# Reading a minibinder interface on a DUF4442 protein

The target is a DUF4442 domain-containing protein from Actinomycetota, possibly just one domain of it: MPNVDFDAIAKGMAMAVPFVGYLGIEIEEISAGEATVVLPRRNELTNHVGSQHAGALFTVAETASGAAFVAAFAVRMGDVTPLARSAEIEFLKIASGAITASAKLGVDAAEALAILDAEGKVEFPCEVELSDKSGTVVATATVGWHVRLKDPSPV

The starting binder has 72 residues: NELIEALEEELEANEEILEELAEAFIEKFEEMEKNGTQDDPDKKLQLYGMFAQVMMTYNEVKRILRRIKALQ

The site is largely nonpolar. Binder helix 1 follows the target's N-terminal loop and the helix bearing I9, G12 and M15. Binder helix 2 meets that helix too, along with strand residues I27 and I30 and helical V70, A71 and A74. All structures and binding effects here are computed estimates, untested by experiment.

## E15G and F25L

What do two smaller side chains in helix 1 do? The variant is predicted to bind worse and is dropped. Binder E15 lay against target P2, and F25 covered I9, G12 and M13. No reliable binding mode emerges, perhaps because glycine loosens the helix or leucine covers less surface.

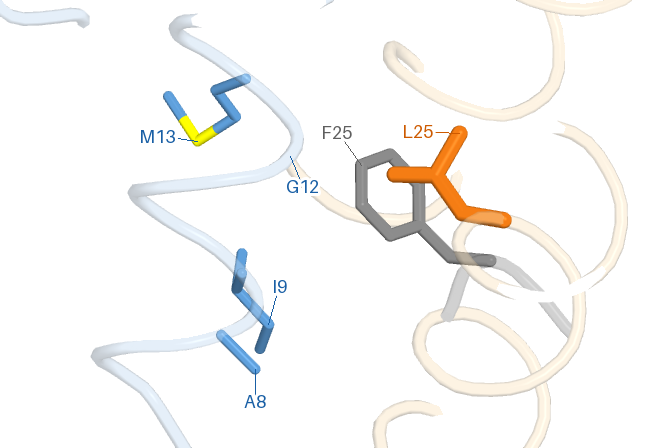
F25L near target I9, G12 and M13, with the old side chain gray, the new one orange and target residues blue. Here and below, any dashes link polar atoms that lie close in one sampled model; the text goes by what most predictions agree on, which may be fewer bonds.

## F25R and L45F

How do arginine and phenylalanine fare? They rank far lower, leaving the start in front. The placement is uncertain, but arginine would bring charge to F25's nonpolar patch, and phenylalanine might crowd target M77 and P82, where binder L45 sat.

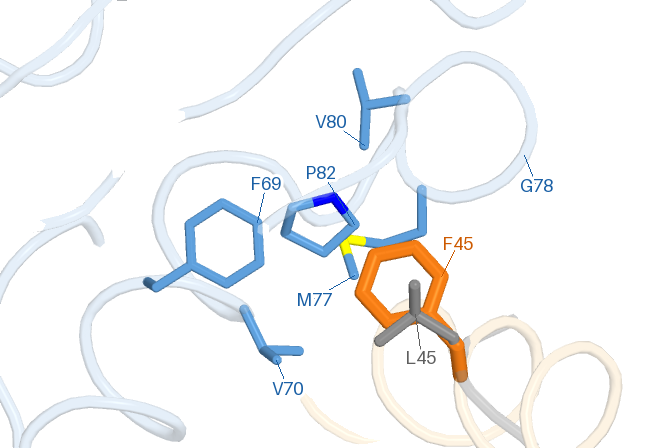
L45F overlaid on the earlier pose, near target M77 and P82.

## E19D and Q53N

Does shortening two polar side chains matter? The ranking is essentially unchanged, and neither mutation is kept. Binder D19 only grazes target P2, and N53 only grazes A74. Those contacts may be dispensable, or offset by gains such as binder M55 meeting target I30.

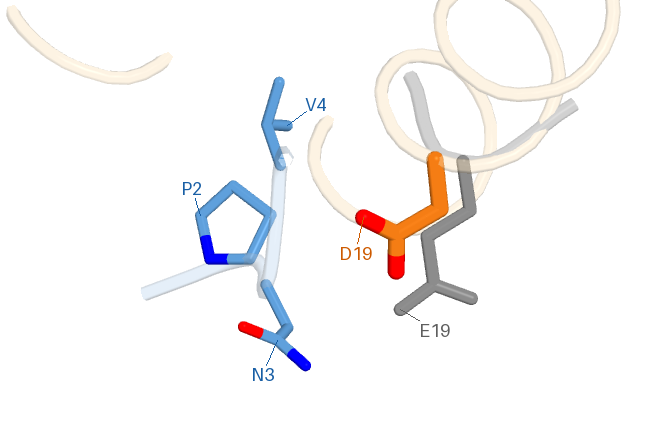
D19 from E19D beside target P2, N3 and V4.

## Q38T and N59T

What about two threonines? This pair is predicted to bind better and becomes the current lead. Binder loop position 38 loses its contact with target M15. In helix 2, N59 hardly reached the target strand, whereas T59 rests against E29 and hydrogen-bonds to the I30 backbone, a plausible source of the gain.

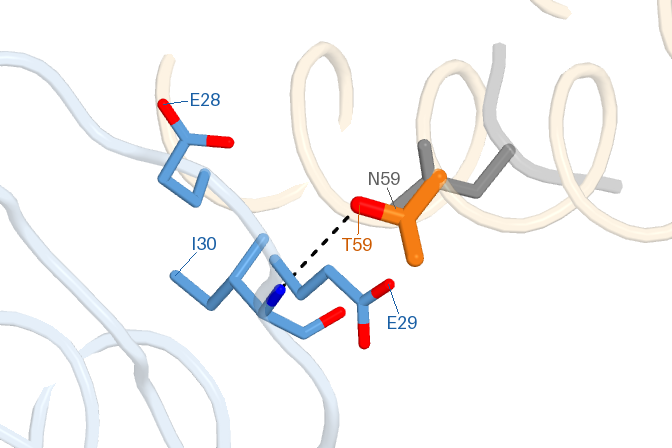
N59T beside target E28, E29 and I30.

## E19L and K44R

Where do leucine and arginine take the design? It ranks higher, so both stay. Binder L19 gives up glutamate's hydrogen bond to the target N3 backbone and makes little contact. R44 trades lysine's bond to the A16 backbone for contact with A16 and P18, which its longer side chain may span more easily.

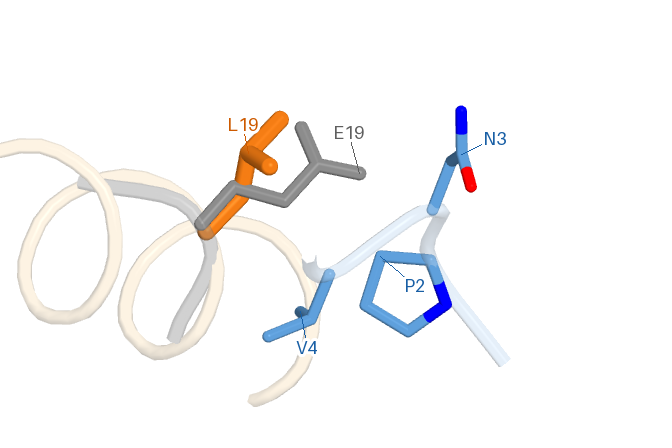
E19L near target P2, N3 and V4.

## A22K and Y48P

What follows from placing lysine and proline in the helices? Binding is predicted to be far weaker, with no dependable pose, and both are discarded. Binder A22 touched target V4, while Y48 contacted M13, V17, I27 and V70 and hydrogen-bonded to the A67 backbone. Proline removes that ring and probably distorts helix 2, though lysine may also fit poorly.

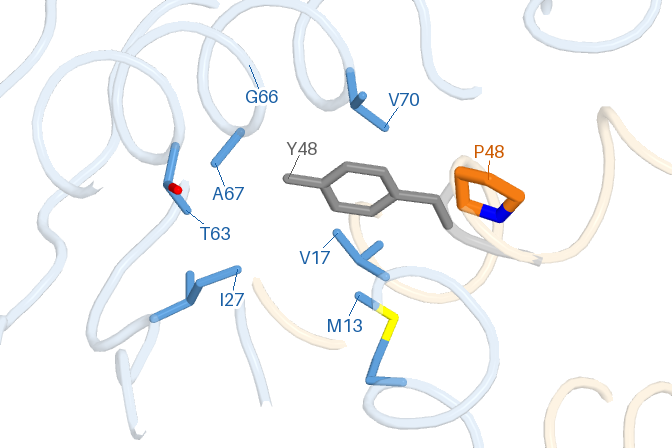
Y48P superimposed on the earlier pose, among target M13, V17, I27, A67 and V70.

## F25Y and M55K

How does added polarity play out? The variant underperforms badly in silico and is set aside. Its position on the target is unresolved. A hydroxyl at binder position 25 would face I9, G12 and M13, and lysine would replace a methionine touching target I30. Either polar group could be costly to bury.

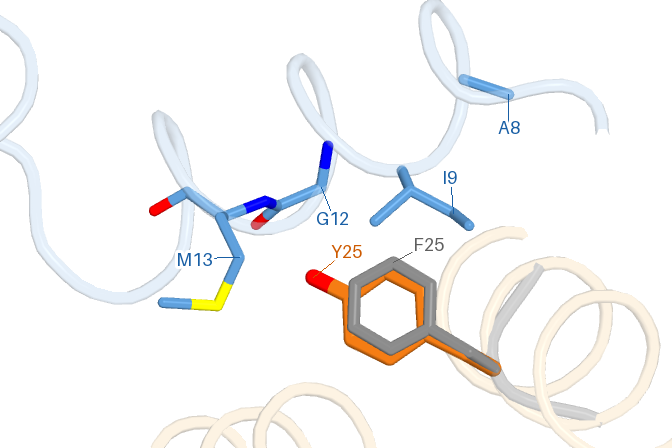
F25Y laid onto the earlier pose, near target I9, G12 and M13.

## E15V and F25M

And two nonpolar replacements? They rank much lower, so the current lead stands. The modeled arrangement is unreliable. Valine cannot make binder E15's side-chain hydrogen bond to the target M1 backbone, and flexible methionine may cover G12 less well than a flat ring.

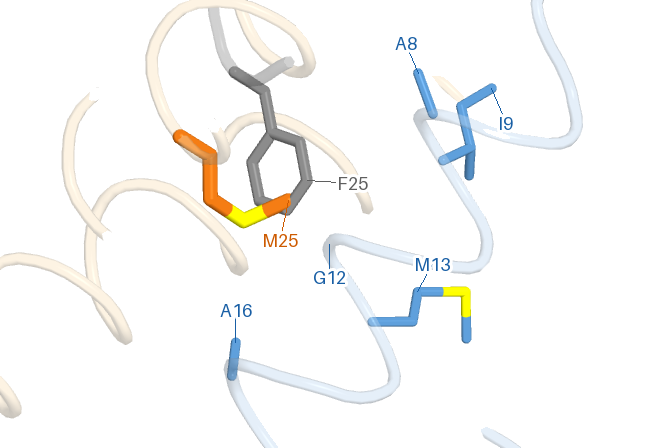
F25M near target I9, G12, M13 and A16.

## A52V and L65E

What do valine and glutamate bring to helix 2? The result is superior by the score and takes the lead. Binder A52 reached only target V70, but V52 also meets I30 and A71, suggesting that it fills spare nonpolar space. E65 largely withdraws from target M1, and binder D42 loses its salt bridge to K150.

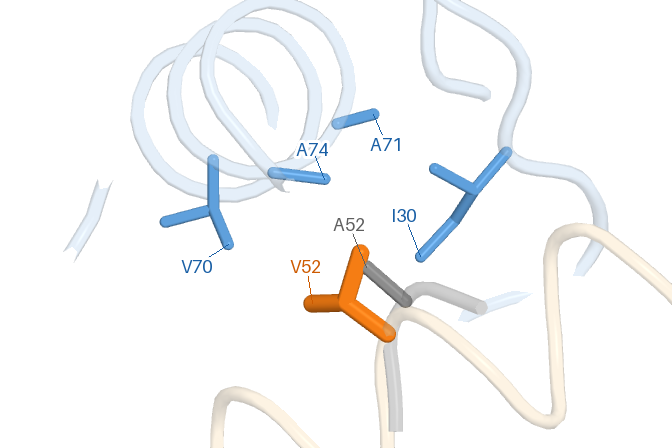
A52V among target I30, V70, A71 and A74.

## F25L and Y58I

How do aliphatic side chains compare with two aromatics? They are predicted to bind more weakly and are not adopted. Binder L25 keeps target I9 but loses G12, while I58 keeps F6 but loses M1. Both smaller residues seem to leave surface uncovered.

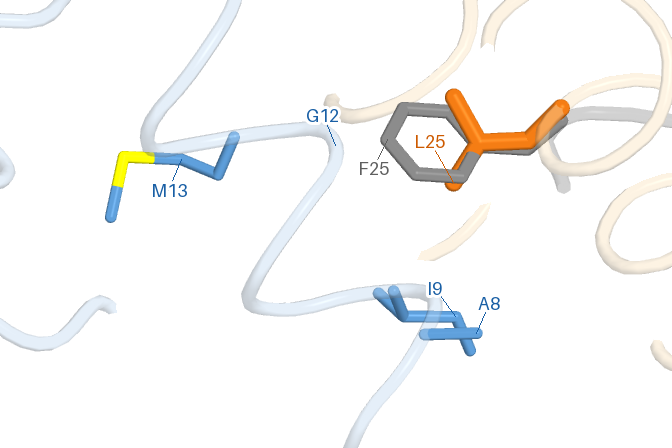
F25L beside target A8, I9, G12 and M13.

## T38Q and V52A

What happens when two starting residues return? The design ranks lower, so T38 and V52 remain. Either residue at binder position 38 now touches target M15, but A52 loses I30 and A71. This supports the space-filling explanation for valine without isolating it.

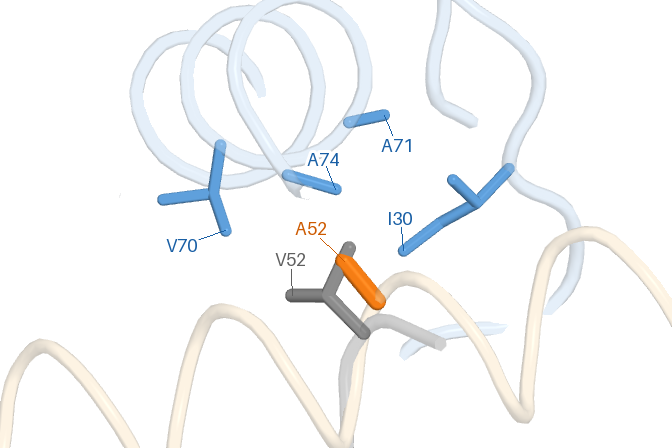
V52A near target I30, V70 and A71.

## I26L and F51Y

Can two conservative mutations make a difference? Together they outperform the current lead in silico and replace it. Binder L26 still touches target A8 and I9, and Y51 retains I9, M13 and I27. Binder K62 gains M1, but other contacts disappear, so the contacts offer no clear explanation.

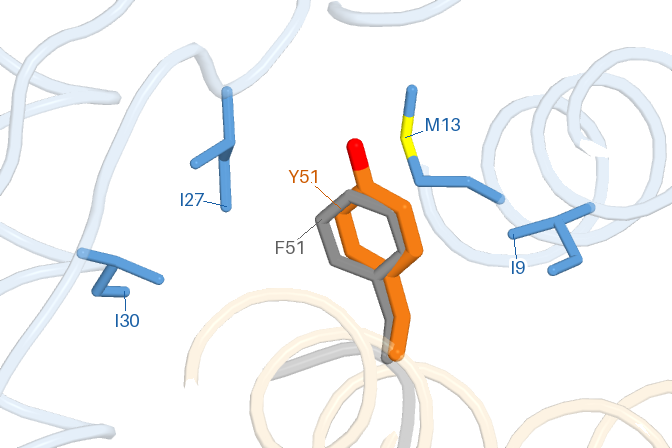
F51Y among target I9, M13, I27 and I30.

## E15L and V61M

What comes of leucine and methionine here? Predicted binding is about level, and the current lead is retained. Both binder residues touch target M1, as their predecessors did, but L15 loses P2 and the hydrogen bond to the M1 backbone. That bond appears nonessential in this combination.

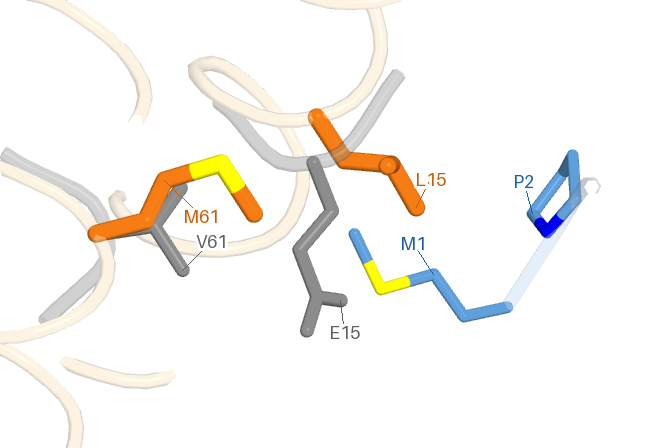
E15L and V61M beside target M1 and P2.

## R44K and Y51F

What if positions 44 and 51 revert? The variant is far inferior by the score and is dropped. Binder K44 no longer reaches target P18, and L47 loses A16. F51 keeps tyrosine's partners, so the visible losses cluster around position 44.

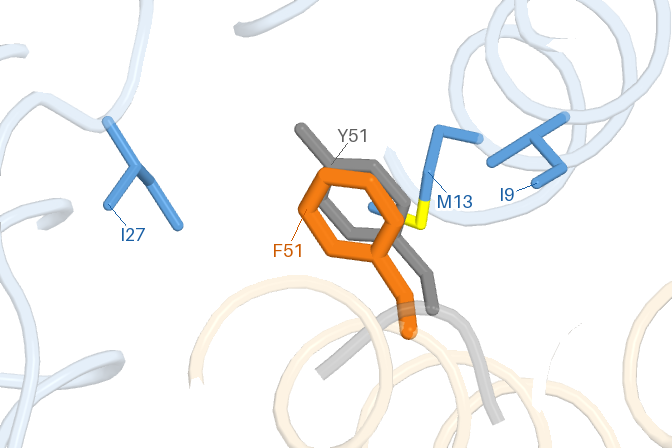
Y51F near target M13, I9 and I27.

## R44K and E65M

Does lysine behave differently alongside methionine? This pair also ranks far lower and is rejected. Binder M65 gains contact with target M1, but the P18 contact and L47's contact with A16 vanish again. The repetition suggests that arginine matters, although R44K is never tested alone.

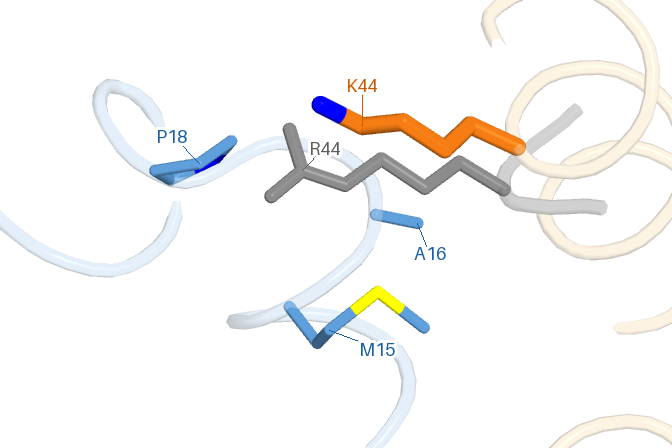
R44K beside target M15, A16 and P18.

## F29Q and M56R

How are two polar substitutions received? They are predicted to bind much worse, and the current lead holds. Binder Q29 keeps target G12 and M15 but loses K11. R56 keeps I30, exchanges S31 for A32 and hydrogen-bonds to the A71 backbone. That bond may not repay the loss of hydrophobic side chains.

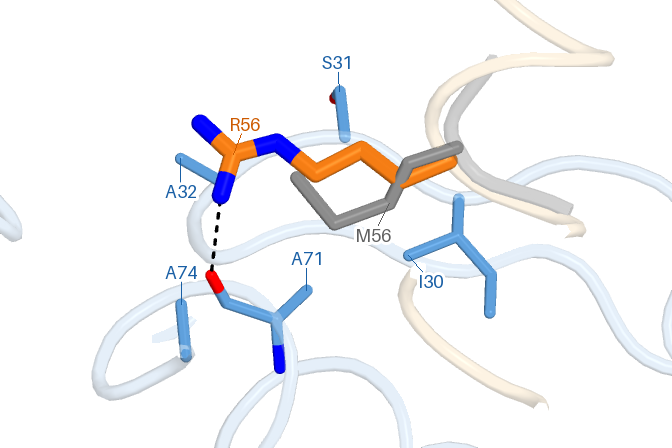
M56R among target I30, S31, A32 and A71.

## Y51M and T59R

What do methionine and arginine do in helix 2? The design ranks far lower, without a trustworthy pose, and neither is carried forward. The binder loses a ring against target I9, M13 and I27, plus the threonine bonded to the I30 backbone. Either loss could be responsible.

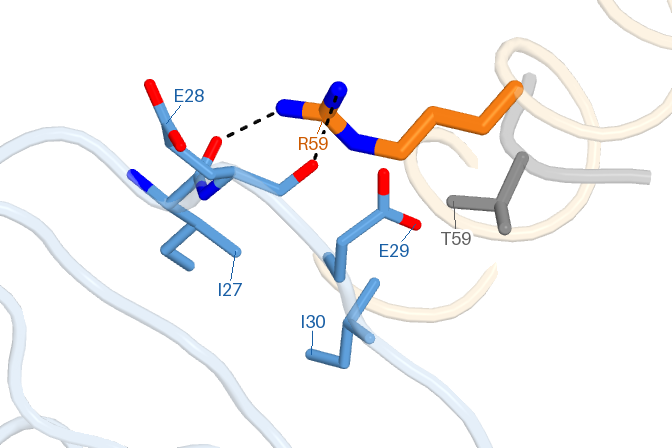
T59R near target I27, E28, E29 and I30.

## G49T and Y58R

How do threonine and arginine compare with glycine and tyrosine? They are predicted to bind more tightly, and both are kept. Binder G49 had no lasting contact, whereas T49 meets target V70, A74 and M77. R58 preserves contact with M1 and F6 and hydrogen-bonds to the I27 backbone. Filling a gap and adding a polar anchor may both help.

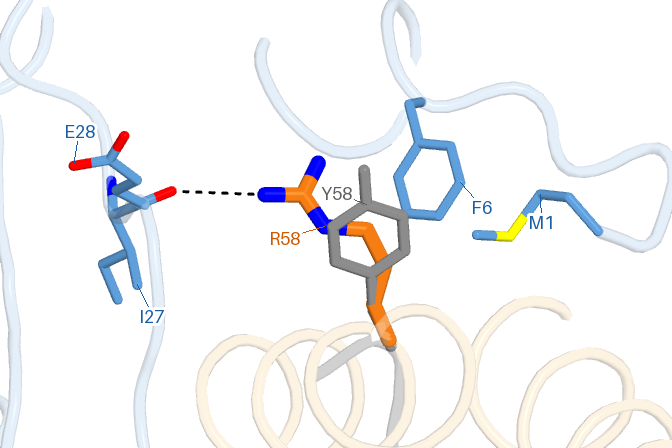
Y58R near target M1, F6, I27 and E28.

## What this target wants

The best design carries E19L, I26L, Q38T, K44R, G49T, F51Y, A52V, Y58R, N59T and L65E, and ranks far higher than the start, with a confidently modeled interface: NELIEALEEELEANEEILLELAEAFLEKFEEMEKNGTTDDPDKRLQLYTMYVQVMMTRTEVKRIERRIKALQ

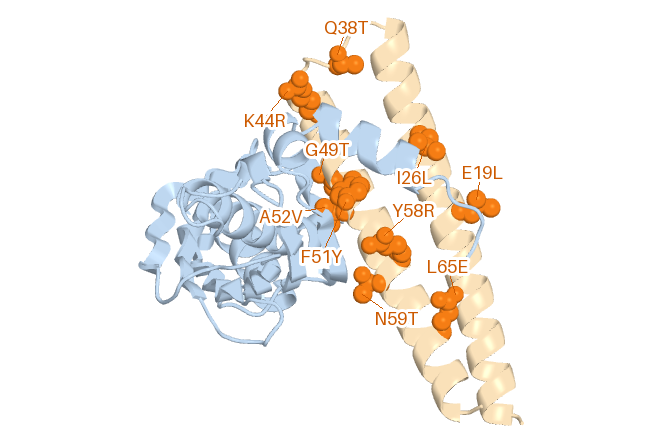
The final complex, with the target pale blue, the binder pale orange and side chains that differ from the start as orange spheres.

Because mutations come in pairs, individual preferences are inferences. The predictions favor a hydrophobic center: binder F25 and F29 over target G12, L26 beside I9, and aromatic Y48 and Y51 against M13. Compact T49 and V52 suit the surface around target V70, with M56 beside I30 and A71.

Around that center, they favor binder R44 reaching target P18, and R58 and T59 hydrogen-bonding to the strand backbone at I27 and I30. Binder positions 15, 19, 53 and 61 appear more forgiving.

The models argue against replacing F25, since every variant doing so ranks lower. They also discourage proline at binder position 48, a return to lysine at 44, and charge at 55 or 56, where methionines face the target's nonpolar strand residues.